Editing a nanobody against the hydrogenase maturation factor HypA

Target, archaeal HypA: MHDAVIAKSILRDLEQYGSIKKAYLEIGELFGIEPDHLLEHLKEVSDIEFDVVQSKSEVICKDCKFKGQANITMRMHDFVLYDCPKCGSSVEVIKGDKIIIVKVEK

Starting nanobody: EVQLVESGGGVVQPGGSLRLSCAASGSISSLLYMAWYRQAPGKQRELVALITSDGITASADSVKGRFTISRVNAKDTVYLQMNSLRPEDTALYYCYMKGREGYEVLHYWGQGTLVTVSS

In silico complex, binder last:
């Protein structure tokens, strides 16, 4: 039930804003949790309205100098594995591996 | 906080075997996987094998059939059994742990153990 733990952790962080009606979340594609699955768990434990979108990754490969979206090689329940789409080497993630609270509306 | 300490590296002849160990200390609220990576001189670090919190394993094509990852939860220890070693397996081998605290991703690396395959 990792999605439920993630949802509760997001709600705890949202408490700092006081009473809110809507929150906007961005899930990086390399984080591994599907937006619809997270939204389902958020609805179970909160009356806050959520807008949840997935963002594309940006990675850099030091071997072949590729810069762009990562190649996802394996999808597990709550994470993904990825590499360079050009050469298959490990990559440095610039963005797309986090959940971000983009904004809230009171 | 987690600390990872590798051991078991050494010098071995081609065709030989070694067993690497990784001892984890500390705790993490949500483990995703533990893994072995390796880095040869002049190359980037590459994934060798991983084991998930549920015990599912995966390995690089270059080591399939030769290397086996395993975990003993009671001792917080991950092993890499390396058989049929080749000179191209020479590298610094790192233990890695990926986990979460809430929705933050946590990464822990060991300092590495050297494996040299030569006659």
């Amino acid at each position: 039930m990792h999605d439920a733990v993630i949802a509760k952790s997001i709600l705890r962080d949202l408490e700092q804003y006081g009473s809110i009606k809507k929150a906007y979340l961005e899930i990086g594609e390399l984080f591994g949790i599907e937006p619809d699955h997270l939204l389902e768990h958020l609805k179970e434990v909160s009356d806050i309205e959520f807008d949840v979108v997935q963002s594309k990754s940006e990675v850099i490969c030091k071997d072949c100098k590729f810069k762009g979206q990562a190649n996802i090689t394996m999808r597990m329940h709550d994470f993904v594995l990825y590499d360079c789409p050009k050469c298959g080497s490990s990559v440095e993630v610039i963005k797309g591996d986090k959940i971000i609270i983009v904004k809230v509306e009171k | 906080e987690v600390q990872l300490v590798e051991s078991g590296g050494g010098v071995v002849q081609p065709g030989g075997s070694l067993r690497l160990s990784c001892a984890a200390s500390g705790s993490i609220s949500s483990l995703l996987y533990m893994a072995w990576y390796r880095q040869a001189p002049g190359k980037q670090r590459e994934l060798v094998a991983l084991i998930t919190s549920d015990g599912i394993t995966a390995s690089a094509d270059s080591v399939k059939g030769r290397f086996t990852i395993s975990r003993v939860n009671a001792k917080d220890t991950v092993y890499l059994q390396m058989n049929s070693l080749r000179p191209e397996d020479t590298a610094l081998y790192y233990c890695y742990m990926k986990g979460r605290e809430g929705y933050e991703v946590l990464h822990y690396w060991g300092q590495g153990t050297l494996v040299t395959v030569s006659s």

The site on the target combined a helix running from His2 to Asp13, a strand region carrying Phe79 and Leu81, and loop residues such as Phe31 and Asp97. The nanobody's CDR1 and CDR2 loops lay mainly against the strand region, while CDR3 reached the helix and target Phe31. All structures and binding outcomes here were predictions, with no experiment behind them.

Numbering runs sequentially along each chain, without an antibody scheme, and edits always refer to the binder. Each mutant was built on and compared with the reference, the best design up to that point.

The first mutant, Tyr33Ser, replaced a CDR1 ring that packed on target Phe79 and Leu81. Predicted affinity fell sharply, and no reliable binding pose emerged. Serine is small and polar, so it probably left these hydrophobic side chains without a partner.

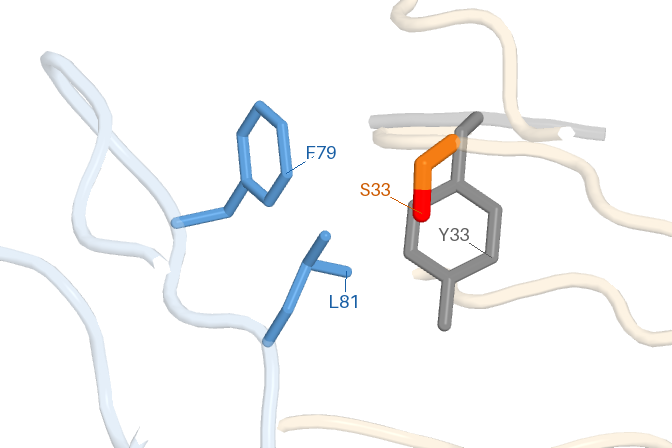
Tyr33Ser beside target Phe79 and Leu81, with the old side chain gray, the new one orange and target residues blue. Only one of the repeated predictions is pictured each time, with dashes for its possible hydrogen bonds; the discussion ignores those that don't recur across predictions.

Leu32Trp/Ile56Leu changed a CDR1 contact with target Phe79 and a CDR2 contact with target Met76. The modelled hold on the target loosened greatly. The complex could not be placed with confidence. Tryptophan may have been too bulky, though its effect was not separated from the other edit.

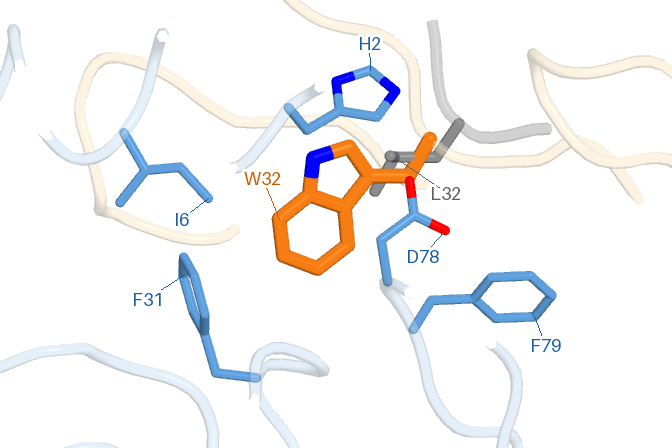
Leu32Trp near target His2, Asp78 and Phe79.

Leu31Asn/Tyr33Leu/Arg100Gln/Gly102Pro altered two peripheral residues and two well-engaged ones: Tyr33, and Arg100, which packed on target Ile6 and Phe31 and hydrogen-bonded to the target backbone at Phe31 and Asp78. When these edits entered the reference, predicted binding declined. Leu33 kept only target Phe79, and Gln100 only target Phe31. Pro102 met target Ser9, but the shorter side chains at 33 and 100 plausibly gave up more than that added.

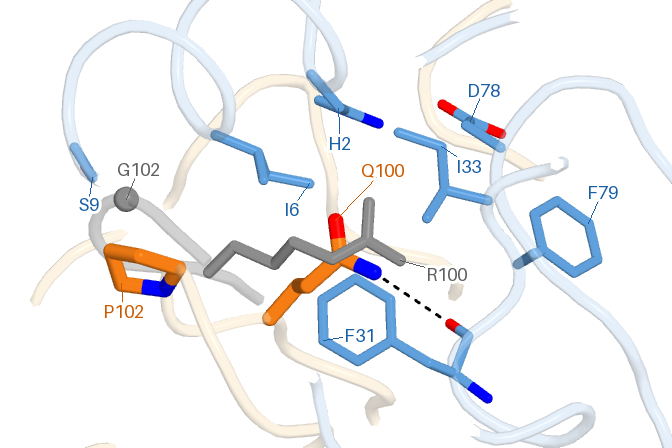
Arg100Gln and Gly102Pro near target Ile6, Ser9, Phe31 and Asp78.

Leu31Pro/Gly102Asn/Tyr103Asp/Val105Thr came next. Tyr103 had packed along the target helix and on target Phe31 and Ile99, hydrogen-bonding to target Asp13, while Val105 rested on target Phe31. The model expected greatly diminished binding and found no dependable pose. One likely contributor was Asp103, which would bring a negative charge to a largely hydrophobic patch bordered by another aspartate.

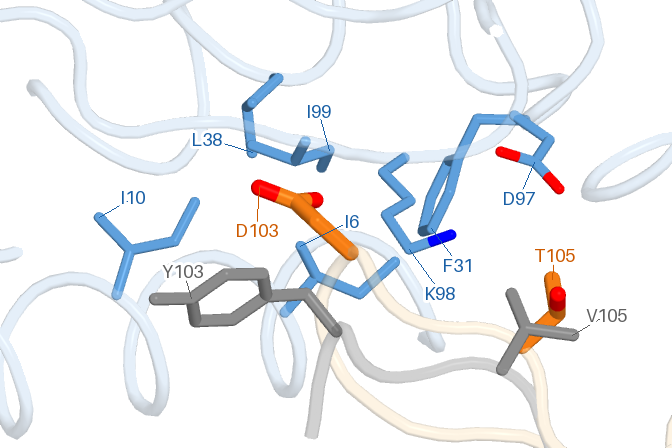
Tyr103Asp and Val105Thr, laid onto the earlier design's pose, near target Ile6, Ile10, Phe31 and Ile99.

Val105Leu lengthened the CDR3 side chain resting on target Phe31. Predicted recognition of the target was better, and this mutant became the reference. Leu105 kept that contact and also reached target Asp97, although binder Arg100 lost its hydrogen bond to the backbone of target Phe31. The extra carbon probably filled the space beside the ring more fully.

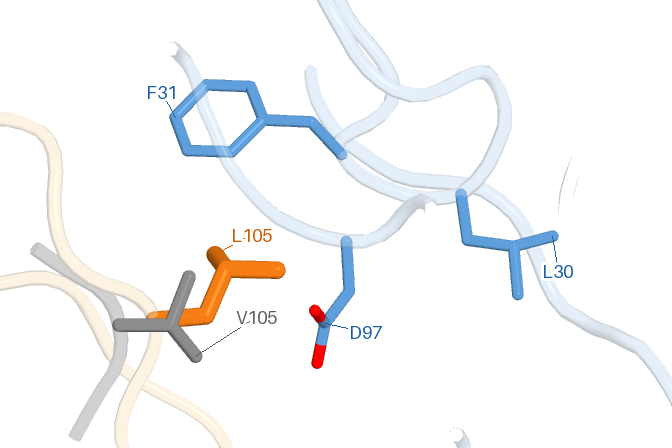
Val105Leu beside target Leu30, Phe31 and Asp97.

Leu32Glu/Ile56Pro replaced the leucine on target Phe79 and an isoleucine that now only brushed target Met76. The binder was predicted to engage the target far less readily. Glu32 merely grazed its neighbors, and Pro56 made no lasting contact. A carboxylate seemed ill suited to sit between target Phe79 and Asp78, and proline may also have strained CDR2.

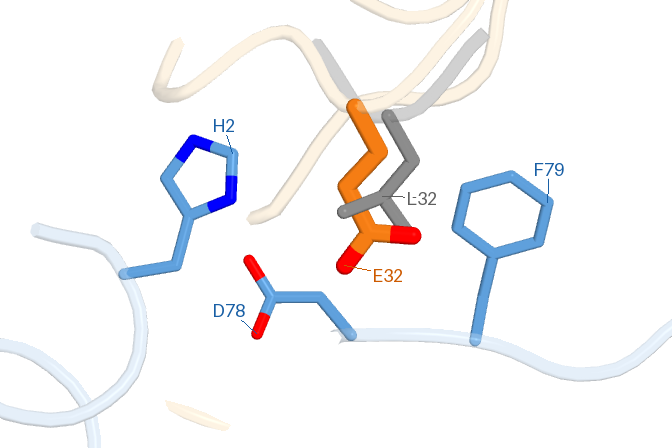
Leu32Glu near target His2, Asp78 and Phe79.

Ser30Asn/Tyr33Trp/Asp54Leu/Ile56Leu changed the ring on target Phe79 and Leu81, along with three residues that had little or no target contact. Predicted affinity dropped steeply. Trp33 retained both partners and Leu54 found target Met1, but binder Leu32 came off target Phe79. The larger ring may have crowded its neighbor, though contacts alone did not account for so large a fall.

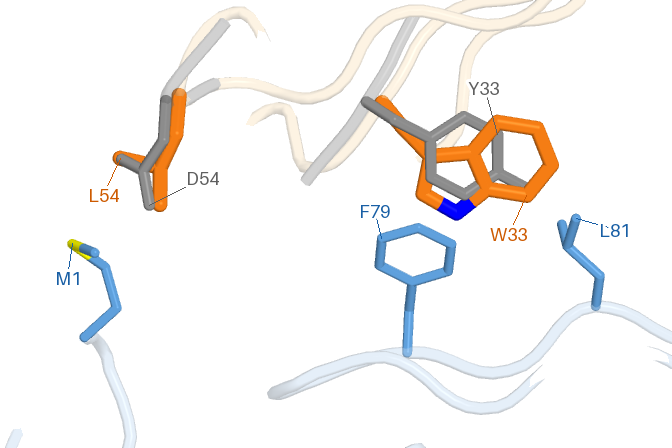
Tyr33Trp and Asp54Leu near target Met1, Phe79 and Leu81.

Leu50Val/Thr52Ala/Tyr103Asp/Leu105Asn shortened the CDR2 residues on target Leu81 and Phe79 and replaced the CDR3 residues on the target helix and Phe31. The computed hold on the target became much weaker, with no trustworthy pose. Removing nonpolar surface from both sides of the interface at once was the likely cause.

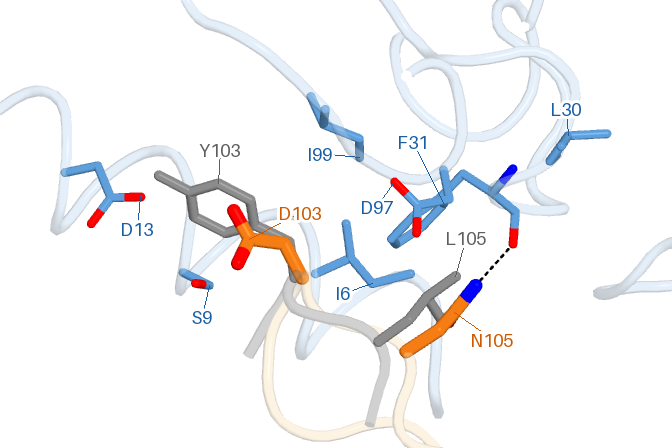
Tyr103Asp and Leu105Asn near target Ser9, Asp13, Phe31 and Asp97.

In Leu50Pro/Asp54Tyr/Arg100Glu/Leu105Gln, the outgoing Leu50 had packed on target Leu81, Arg100 on target Ile6 and Phe31, and Leu105 on target Phe31 and Asp97. With these edits, modelled binding declined severely. Glu100 hydrogen-bonded to target His2 and Gln105 to the backbone of target Phe31, while binder Leu32 left target Phe79. The new bonds apparently could not offset the lost packing, and proline may have disturbed the strand at position 50.

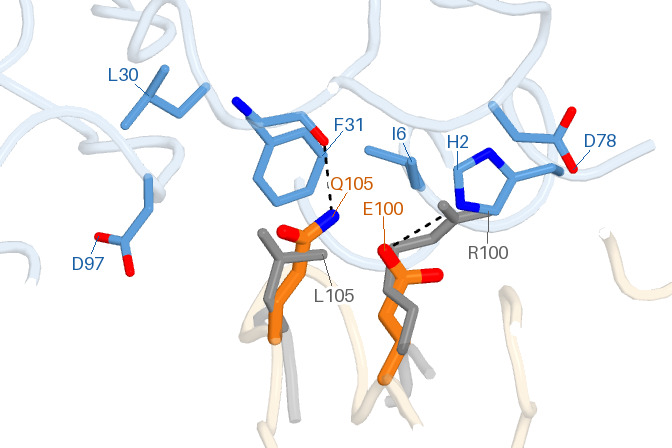
Arg100Glu and Leu105Gln near target His2, Ile6, Phe31 and Asp97.

Leu32Tyr, on its own, exchanged the leucine against target Phe79 for a ring. The model expected diminished binding. Tyr32 packed on target His2 as well as Phe79, but binder Arg100 lost its packing on target Phe31. Together with the tryptophan and glutamate mutants, this suggested a space best fitted by a moderate, nonpolar side chain.

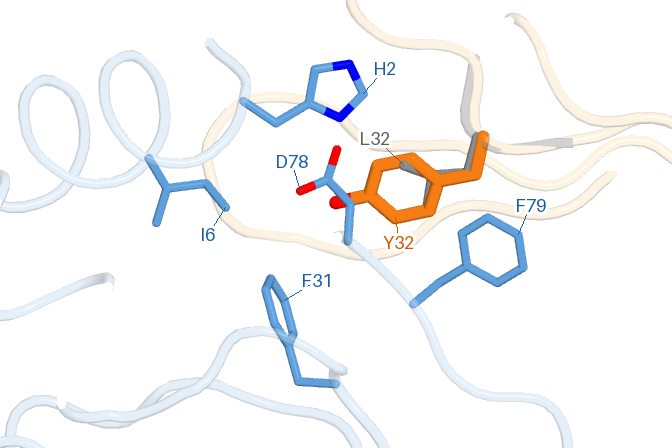
Leu32Tyr among target His2, Phe31 and Phe79.

Leu50Ile/Arg100His changed the leucine on target Leu81 and the arginine on target Ile6 and Phe31. Predicted recognition improved, making this the new reference. Ile50 touched both target Phe79 and Leu81. His100 packed on target His2, Val5 and Ile6 and hydrogen-bonded to that histidine, while binder Leu32 gained target His2 and Asp78. A compact ring may have suited the start of the helix, although either edit could have supplied the gain.

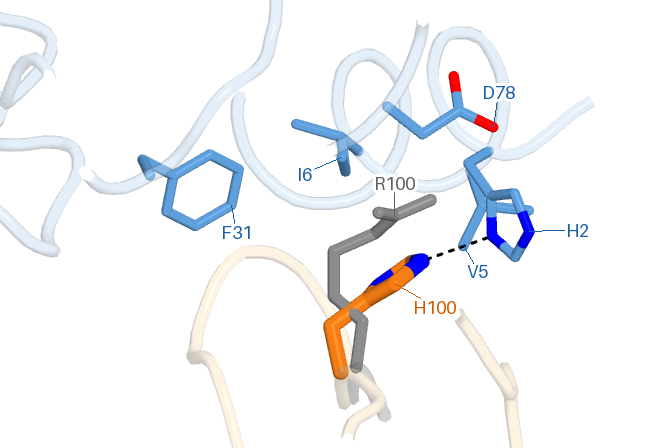
Arg100His near target His2, Val5 and Ile6.

Tyr33Phe/Ile50Leu/Lys98Arg/Tyr103Leu involved the two residues on target Phe79 and Leu81, a lysine grazing target Tyr82, and the tyrosine bonded to target Asp13. The binder was predicted to bind more readily, and the reference took on all four edits, returning position 50 to leucine. Phe33 kept both partners without a hydroxyl, and Arg98 hydrogen-bonded to the backbone of target Val80. Leu103 gave up target Asp13 but packed on target Ser9, Ile10 and Ile99, forming a backbone-to-backbone hydrogen bond with the last. These backbone links may have steadied CDR3, though no edit could be credited alone.

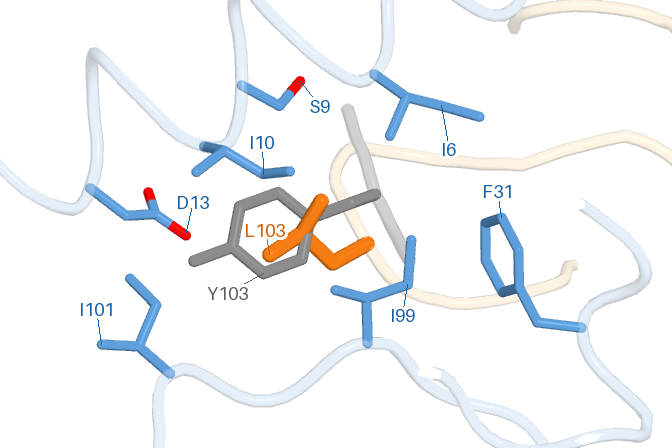
Tyr103Leu among target Ser9, Ile10, Asp13 and Ile99.

Ser30Thr/Phe33Ile/Ile56Phe/Leu103Phe changed two marginal residues, the ring on target Phe79 and Leu81, and the leucine by target Ile10 and Ile99. Predicted affinity went down substantially. Phe103 preserved the leucine's contacts and Phe56 packed on target Met76, but Ile33 missed target Leu81. Binder Leu32 also left target Phe79, and binder Leu31 lost a backbone hydrogen bond to target His2, so the damage seemed to center on CDR1.

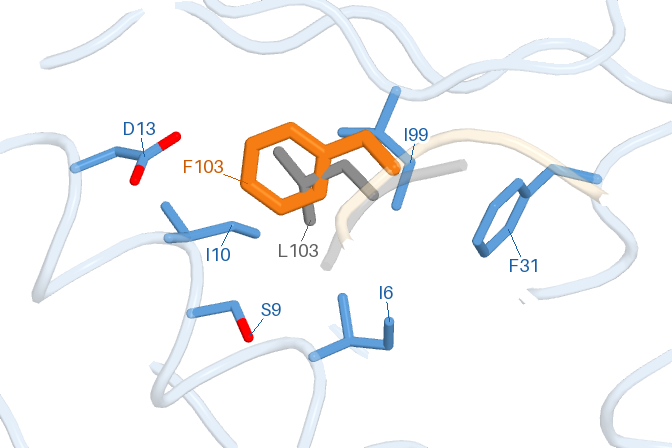
Leu103Phe near target Ser9, Ile10, Asp13 and Ile99.

Leu31Ser/Ser53His/Arg98Tyr/Glu104Ser replaced the residues bonded to target His2 and Val80, a serine skimming target His2, and a glutamate lying against target Lys98. The predicted grip loosened considerably. Ser31 had no stable contact. Tyr98 bonded to the backbone of target Leu30 and packed on target Phe79, which binder Leu50 no longer touched. The substitute contacts were probably less useful than the original links.

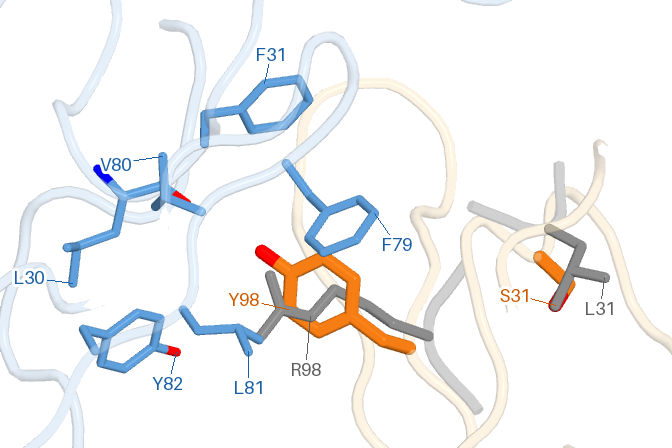
Arg98Tyr and Leu31Ser, with target Leu30, Phe79 and Val80.

Leu50Lys/Leu103Arg put positive charges in place of the leucines on target Phe79 and on target Ser9, Ile10 and Ile99. Computed binding declined sharply. Lys50 shifted to target Leu81, and Arg103 formed a salt bridge with target Asp13 while keeping the backbone bond to target Ile99. Burying charge is costly, and even a salt bridge may not have repaid the water these side chains had to shed.

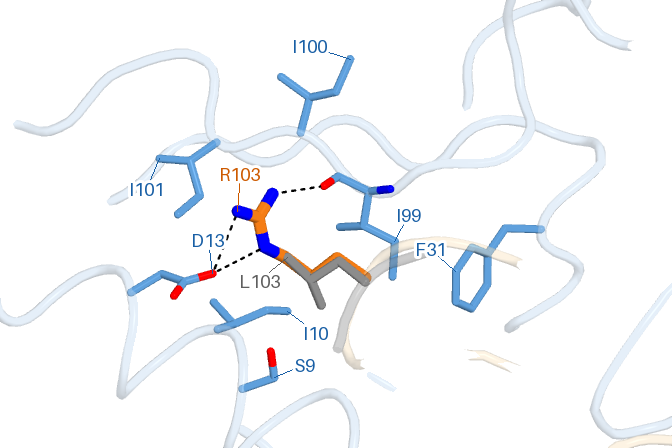
Leu103Arg near target Ile10, Asp13, Ile99 and Ile101.

Ser53Leu/Ile56Leu/Ala58Val/Leu105Gly altered three lightly engaged CDR2 residues and removed the side chain on target Phe31. The model anticipated reduced binding. Leu56 and Val58 packed on target Met76 and Met74, respectively, and Gly105 made a backbone bond with target Asp97. However, the bonds to target His2 and Val80 from binder Leu31 and Arg98 vanished. Those losses and the missing leucine likely outweighed the peripheral gains.

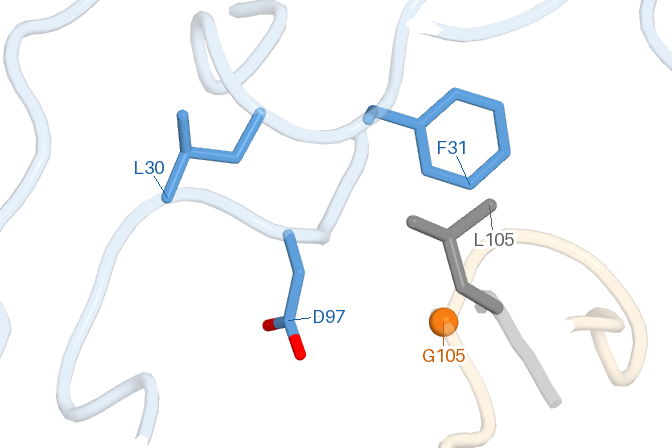
Leu105Gly beside target Leu30, Phe31 and Asp97.

Arg98Phe changed only the arginine that hydrogen-bonded to the backbone of target Val80. Predicted recognition was much poorer. Phe98 hardly reached target Phe79, while binder Leu50 lost that residue and binder Leu31 lost its bond to target His2. This isolated edit suggested that the position needed a long, flexible hydrogen-bond donor, despite the hydrophobic residues nearby.

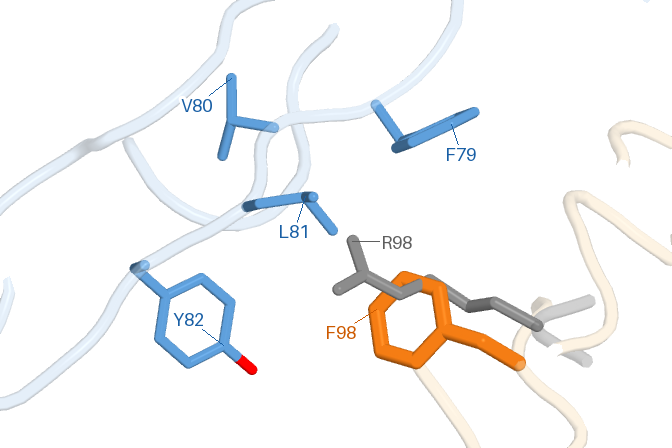
Arg98Phe near target Phe79, Val80 and Tyr82.

Leu50Tyr/Arg98His placed rings at the positions contacting target Phe79 and the backbone of target Val80. The binder was expected to bind much less readily. His98 packed on target Phe79 without bonding to Val80, and Tyr50 only skimmed target Met74. Histidine can donate a hydrogen bond but probably lacked arginine's reach, and the tyrosine may have added to the loss.

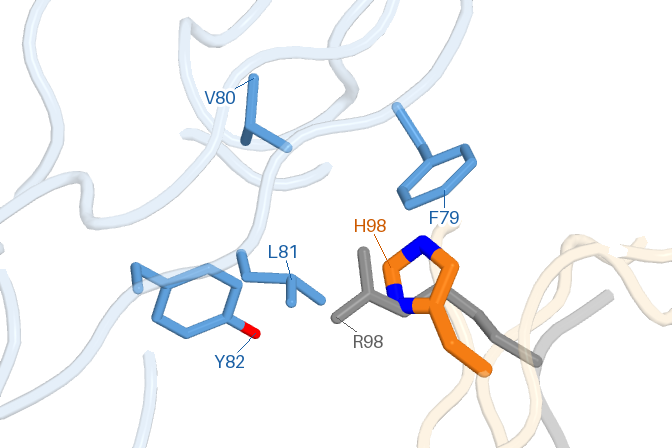
Arg98His near target Phe79, Val80 and Tyr82.

Ser30Ile changed a CDR1 residue in glancing contact with target His2 and Val5. Predicted affinity stayed about the same, so the reference was retained. Ile30 only brushed target Val5. Binder Leu31 lost its bond to target His2 and framework contacts rearranged, suggesting that this edge was tolerant and that the bond was not essential by itself.

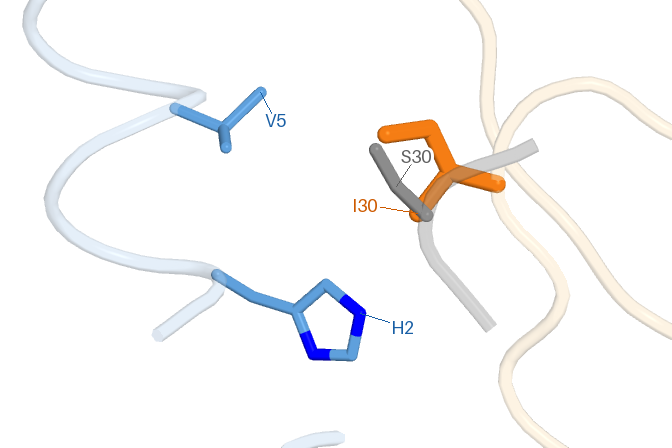
Ser30Ile near target His2 and Val5.

The best design overall carried Tyr33Phe/Lys98Arg/Arg100His/Tyr103Leu/Val105Leu. It had a confidently modelled interface and was predicted to bind far better than the starting nanobody.

Final nanobody: EVQLVESGGGVVQPGGSLRLSCAASGSISSLLFMAWYRQAPGKQRELVALITSDGITASADSVKGRFTISRVNAKDTVYLQMNSLRPEDTALYYCYMRGHEGLELLHYWGQGTLVTVSS

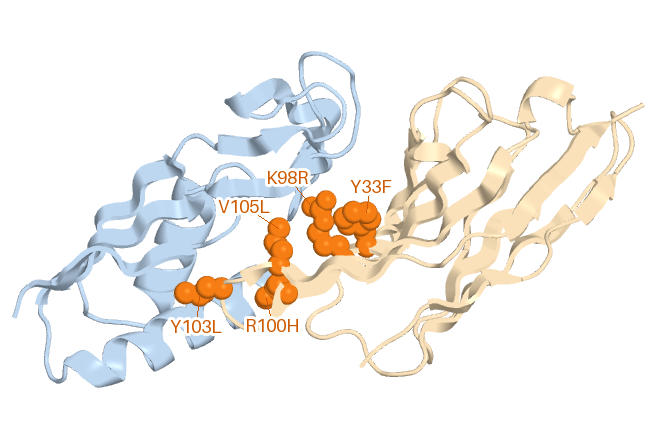
The final complex, with the target pale blue, the binder pale orange and side chains that differ from the start as orange spheres.

The predictions favored a binder that covered two hydrophobic regions of HypA. Around target Phe79 and Leu81, they favored leucine at binder position 32, a phenylalanine or tyrosine ring at 33, and leucine or isoleucine at 50, supported by Thr52. Across the helix and nearby loops, they favored His100 on target Val5 and Ile6, Leu103 against target Ser9, Ile10 and Ile99, and Leu105 on target Phe31. Hydrogen bonds to the target backbone completed the fit, from binder Arg98 to target Val80 and from the main chain of binder Leu103 to target Ile99.

The predictions disfavored a small polar residue at binder position 33 and rings at 32 or 98. Mutants with charge at 32, 50 or 103, or with polar residues or glycine at 105, also fared poorly, though always alongside other edits. Extra contacts at the rim did not rescue modelled binding when the central packing or the link to target Val80 was lost.